The target is a bacterial DUF4258 domain-containing protein, with the sequence: MIYVWELEDALRDCEIIENYPDDPRGASCLVLGFCGPKPIHAVCAIKADPEELLLITVYDPSERPDKWTENYRKRR

The starting antibody Fv, numbered sequentially along its heavy (H:) and light (L:) chains, is: VH: EVQLVQSGAEVKKPGESLRISCKGSGYDFTYDYIEWVRQMPGKGLEWMGDIYLRNSGTTYSPSFQGHVTISADKSISTAYLQWSSLKASDTAMYYCARLSVLDGRKFDYWGQGTLVTVSS VL: DIVMTQTPLSLPVTPGEPASISCKSSQSLFDEVVDDNLVTWYLQKPGQSPQLLIYWASKRASGVPDRFSGSGSGTDFTLKISRVEAEDVGVYYCQNALISPLTFGQGTKLEIK

Modelled complex:
Amino acid sequence: MIYVWELEDALRDCEIIENYPDDPRGASCLVLGFCGPKPIHAVCAIKADPEELLLITVYDPSERPDKWTENYRKRR
Amino acid sequence: EVQLVQSGAEVKKPGESLRISCKGSGYDFTYDYIEWVRQMPGKGLEWMGDIYLRNSGTTYSPSFQGHVTISADKSISTAYLQWSSLKASDTAMYYCARLSVLDGRKFDYWGQGTLVTVSS
Amino acid sequence: DIVMTQTPLSLPVTPGEPASISCKSSQSLFDEVVDDNLVTWYLQKPGQSPQLLIYWASKRASGVPDRFSGSGSGTDFTLKISRVEAEDVGVYYCQNALISPLTFGQGTKLEIK
């Protein structure tokens, strides 16, 4: 469970870790940020107006350690 | 406690307009969508469309594009479904639901439904 | 549009016996980003709003009994009930949760025979 305040805290200083320019749902990217020690991944639509924050999916990658490396930047 | 409360049942005649509402409470809806789902009497669930409350952006099922309008007032956490001219075939139960972007993109909370009856 | 096809549409069961419902999609529901299939299952009990059972093909929602399980990948998905109880009566729906329009299957009416 991720609360809105945790997400917004993580997004203040986040990095793009993957890009999906050919996603049939529209071009998107995966960003990594942190709320304290809690890692947060957010899938964001890439739009002509970047001030619109259109979120597709948000999750905590530490809940899936079989899928993500310890720094949450690369898939296993 | 998260709740979606819909406006009450409606009895209308063909050609009349109608707006029904879905008010969310008990959580922060900032990044979530409100979904609208139709269920005609004795029939299954049909996705109608949704609205992203942050920017009021809408997406419609092709079956409903041009037939209904989805809107919202985010200051009171309320989404609306609206017809400019009702038809008898609009008789159905209408549900709203939250699509949880922060928790698995699932319709985890549903309104109680609004029964709309359109008859001459 | 992704078409979700459920079979059977009517499922009479004897209490205590297992039940299985198939859902097939016209396109893959696998999401490369989350590395999972975005398929959701609901139960609508008589006279009630739909309730969430399973999301991401196999994850049980909070409070859902463990006799309910979901499986499948790509285009083929299954909901199983290991031992049907009287309270399980209603209509089961699968849903495309990957891409709009977020279409539902036709529903499977589960009844006690």

All structures and binding effects described here are predicted by computation rather than measured.

The H:Y33F mutant is thought to leave the binder about as able to bind as the starting design, which remains the running best. H:Y33 only grazes target residues L54 and L55 (target residues carry no prefix), and phenylalanine makes no lasting contact. The hydrogen bonds from H:Y52 to the backbone of L53 and L55 also disappear, which suggests that they are dispensable.

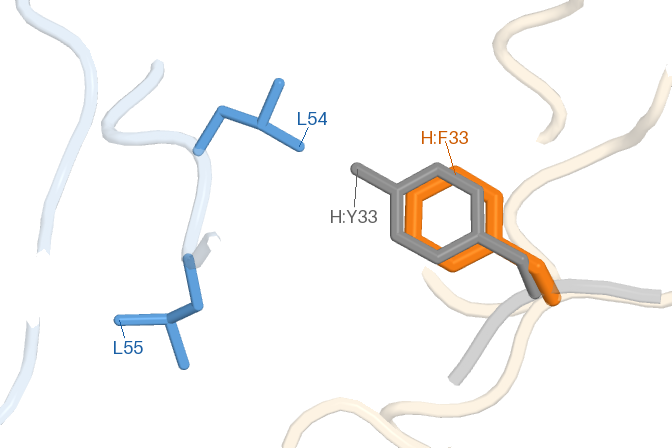
H:Y33F beside target L54 and L55, with the old side chain in gray, the new one in orange and target residues in blue. Here and below, any dashes link polar atoms that lie close in one sampled model; only those that persist from model to model count as bonds in the text.

With H:V101K, the predicted hold on the target loosens greatly. This CDR-H3 valine packs against L55 and T57 and pairs its backbone with that of V58. Lysine keeps the pairing but trades T57 for I56, while H:R105 and L:K59 come close to the like-charged R25 and R64, respectively. A long, charged side chain probably suits this largely nonpolar strand poorly.

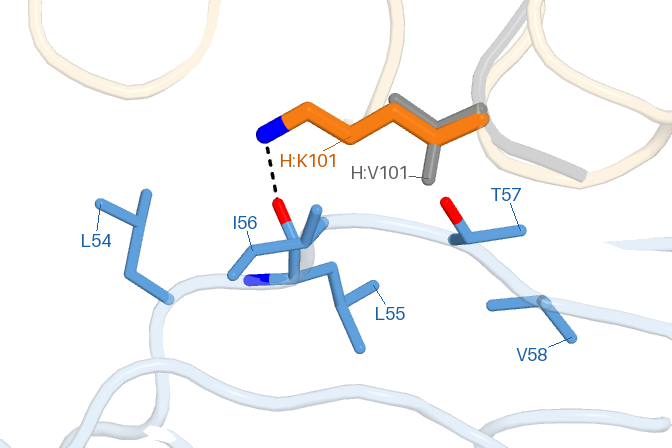
H:V101K with target L54, L55, I56, T57 and V58.

L:D31S is predicted to be detrimental to binding relative to the running best. The CDR-L1 aspartate forms a salt bridge with R25, which serine scarcely reaches, and H:R105 again approaches that arginine. The target loop appears to need a negative partner here.

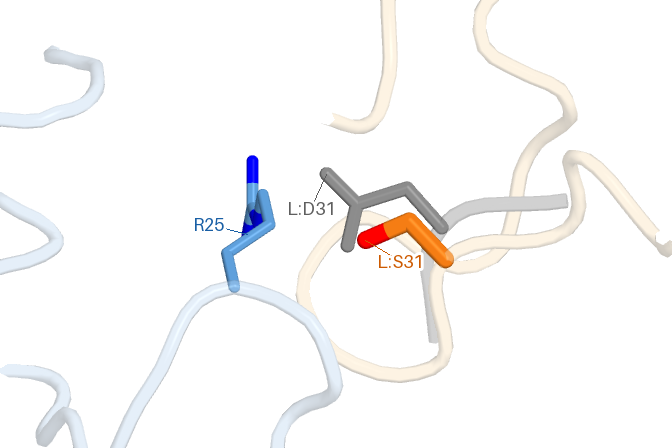
L:D31S beside target R25.

The double mutant L:V33I and L:L98Y is expected to bind better, and it becomes the running best. Isoleucine retains the valine's packing on Y20 and V43 and its backbone hydrogen bond to R75, and also reaches L30. In CDR-L3, tyrosine covers P24 as well as R25. Fuller packing plausibly explains the gain, although neither mutation can be credited alone.

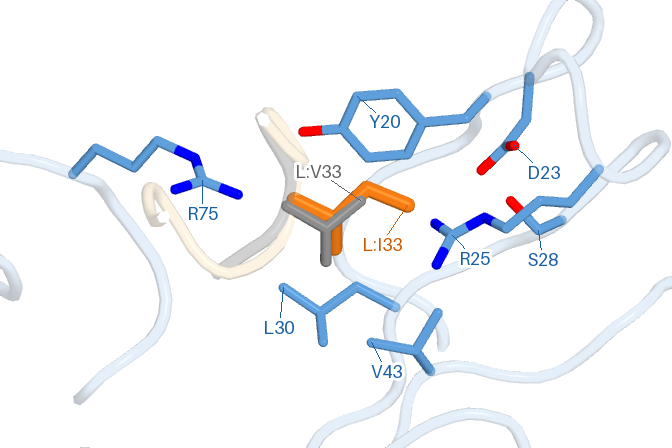
L:V33I among target residues including Y20, L30, V43 and R75.

With H:Y33W and L:V34R, the modelled hold loosens. In the running best, H:Y33 hydrogen-bonds to the L55 backbone, whereas tryptophan rests on L54. Arginine preserves the packing of L:V34 on T57 and Y59, but both it and L:D35 lose their backbone hydrogen bonds to R64. A positive charge may be unwelcome so near R64, though either mutation could be responsible.

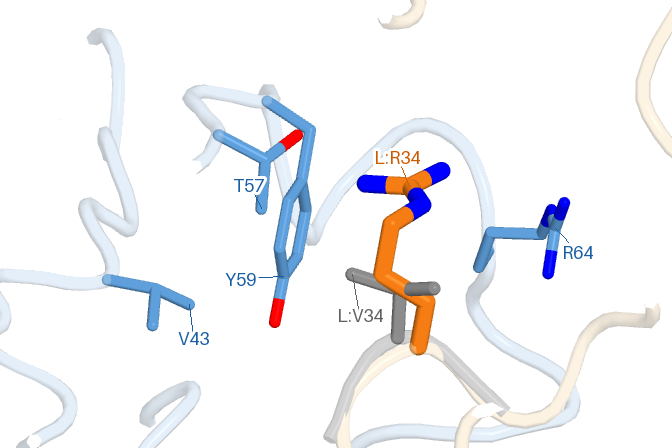
L:V34R with target V43, T57, Y59 and R64.

Together, H:Y52M and L:I33F are predicted to be detrimental to binding. Methionine touches L55 but cannot reproduce the tyrosine's hydrogen bonds to the target backbone. Phenylalanine adds packing on Y59 while giving up the backbone bond to R75. New salt bridges form elsewhere, but H:V101 loses its backbone pairing with V58, suggesting that the binder sits less well against the strand.

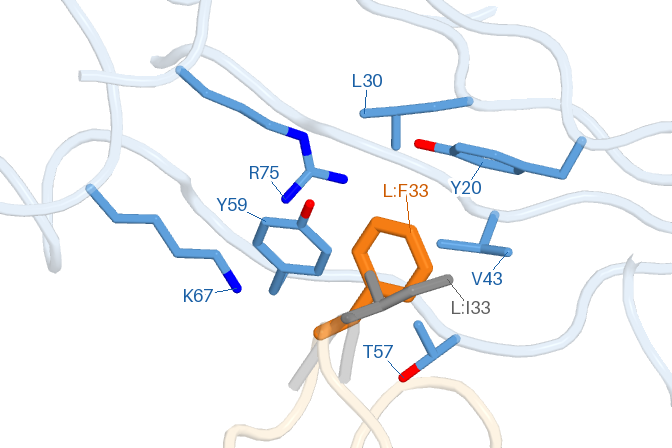
L:I33F near target Y20, L30, V43 and Y59, with the old binder laid onto the new pose.

The mutant carrying H:Y52I and H:N55Y is expected to bind about as well as the running best and is not retained. Isoleucine still contacts L54 but forfeits the hydrogen bonds to the L53 and L55 backbone. Where H:N55 only brushes E52, the new tyrosine lies against E52 and L54 and bonds to the L53 backbone. One CDR-H2 mutation may therefore offset the other.

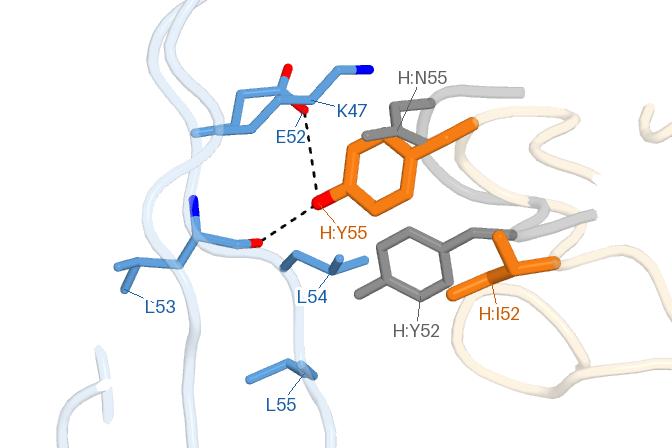
H:Y52I and H:N55Y with target K47, E52, L53, L54 and L55.

With L:I33Y, the computed hold loosens sharply. Tyrosine keeps Y20 but leaves L30 and V43 for D23, and its backbone bonds to Y59 instead of R75. H:R105 also moves near R25. The rigid ring with its polar tip seems unable to settle on the nonpolar patch that isoleucine occupies.

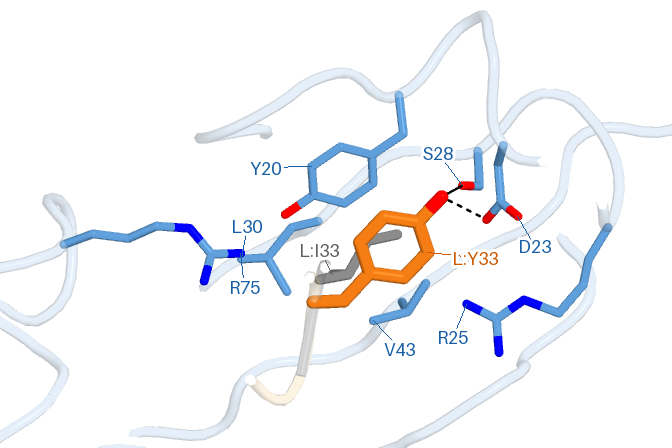
L:I33Y among target residues including Y20, D23, L30 and V43.

The combination of L:E32Y and L:I99W is predicted to harm binding. Tyrosine keeps the glutamate's contact with Y20 and adds hydrogen bonds to D23 and, through its backbone, R75. Tryptophan covers P24 and R25 just as isoleucine does. However, L:I33 loses L30, L:V34 loses T57 and H:Y33 loses its bond to L55, and these disturbances may outweigh the additions.

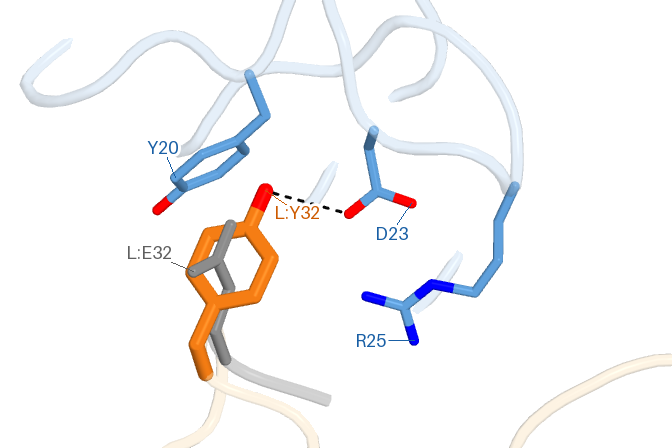
L:E32Y with target Y20, D23 and R25.

The L:E32K mutant is expected to be about as able to bind as the running best, which stands. Lysine lies against Y20 as glutamate does. Tolerance of this reversal suggests that charge matters little at the position.

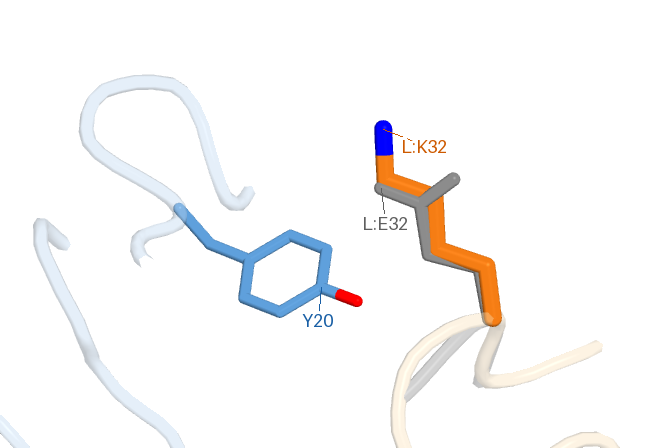
L:E32K beside target Y20.

With H:R54T, the predicted hold is essentially unchanged. The arginine only skims L53 in the running best, and threonine has no persistent contact. H:N55 gains a hydrogen bond to E52 as H:Y52 loses its bond to L53, and the mutation is not carried forward.

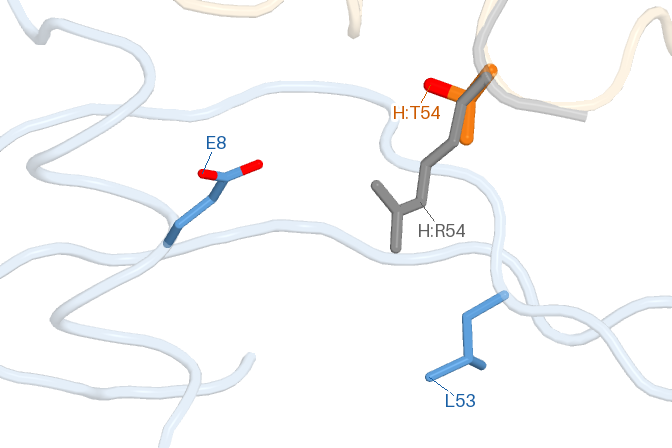
H:R54T with target E8 and L53.

H:R54L is likewise predicted to be neutral for binding and is left behind. Leucine makes no steady contact in place of the arginine's marginal one. H:N55 again bonds to E52, while H:Y52 releases the backbone of L53 and L55. Since charged, polar and nonpolar residues fare alike, H:54 probably contributes little.

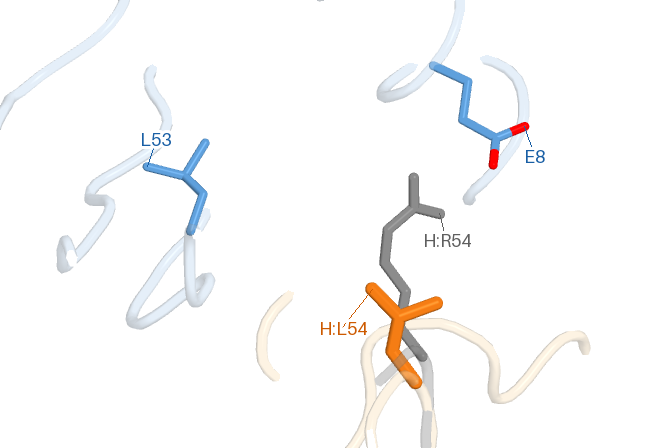
H:R54L with target E8 and L53.

The L:I33M mutant is expected to be better able to bind, and it becomes the running best. Methionine keeps Y20, L30 and V43 and extends to S28 and C29. Nearby, L:D35 gains a salt bridge with R75 and L:W56 meets Y59, although H:Y33 and H:Y52 lose their hydrogen bonds to the target backbone. The backbone bond of L:33 switches from R75 to Y59, but it does so with tyrosine too. The likelier cause of the gain is thus a flexible, nonpolar side chain that follows the shape of the patch.

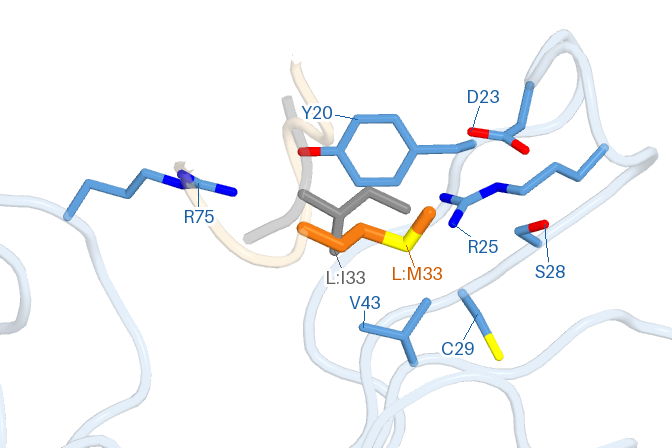
L:I33M among target residues including Y20, S28, C29 and V43.

With L:V34P, the modelled hold loosens greatly. Proline keeps the backbone hydrogen bond to R64 but rests on Y59 instead of T57. L:E32 loses Y20, H:V101 loses its packing on I56 and V58, and H:R105 nears R25. The constrained proline backbone may reshape CDR-L1 and thereby unsettle CDR-H3.

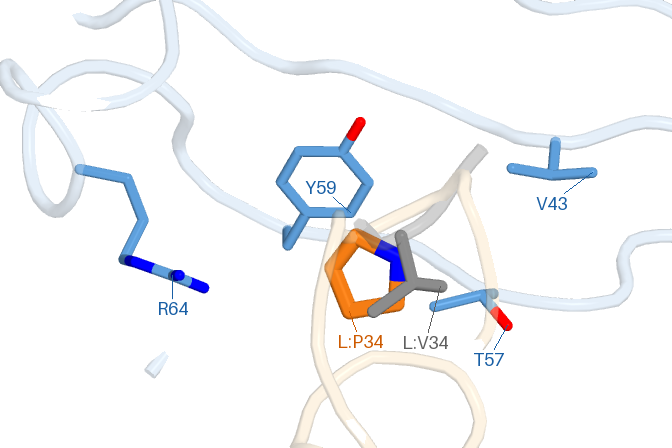
L:V34P with target V43, T57, Y59 and R64.

H:Y31R is predicted to be detrimental to binding relative to the running best. This CDR-H1 tyrosine packs against V4, L7 and E8 of the target helix and against L55, and it hydrogen-bonds to E8. Arginine offers only a salt bridge with E8, and H:D28 loses contact with V4. The charge pair apparently cannot replace the ring's broad packing.

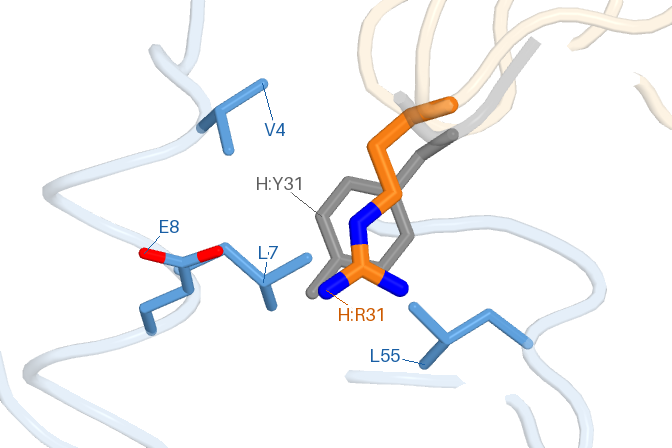
H:Y31R with target V4, L7, E8 and L55.

The best design overall carries L:V33M and L:L98Y and is predicted to bind far better than the start, with a confidently modelled interface. Its sequence is: VH: EVQLVQSGAEVKKPGESLRISCKGSGYDFTYDYIEWVRQMPGKGLEWMGDIYLRNSGTTYSPSFQGHVTISADKSISTAYLQWSSLKASDTAMYYCARLSVLDGRKFDYWGQGTLVTVSS VL: DIVMTQTPLSLPVTPGEPASISCKSSQSLFDEMVDDNLVTWYLQKPGQSPQLLIYWASKRASGVPDRFSGSGSGTDFTLKISRVEAEDVGVYYCQNAYISPLTFGQGTKLEIK

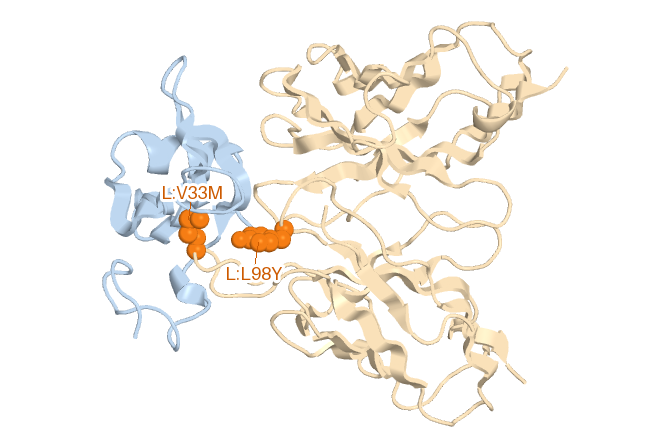
The final complex, with the target in pale blue, the binder in pale orange and side chains that differ from the start as orange spheres.

The predictions favor a binder that covers the target's nonpolar surfaces and meets its basic loops with acidic residues. In the heavy chain, this means an aromatic H:Y31 against the helix and a compact, nonpolar H:V101 along the strand from L55 to V58, supported by the unmutated H:L102 and H:R105. In the light chain, it means an acid at L:31 for R25, a flexible nonpolar residue at L:33 for the patch around Y20, L30 and V43, and valine at L:34. Methionine is the best residue tried at L:33. L:Y98 and L:I99 cover the R25 loop, and L:D35 and L:D36 pair with the basic group of R64, K67 and R75, although their separate contributions are untested.

H:54 and L:32 appear tolerant of change, and the hydrogen bonds of H:Y52 seem expendable. The predictions disfavor positive residues at H:31 and H:101, loss of the acid at L:31, tyrosine and possibly phenylalanine at L:33, and proline and possibly arginine at L:34. Mutations that bring H:R105 close to R25 also seem best avoided, since every mutant that does so is predicted to bind less well.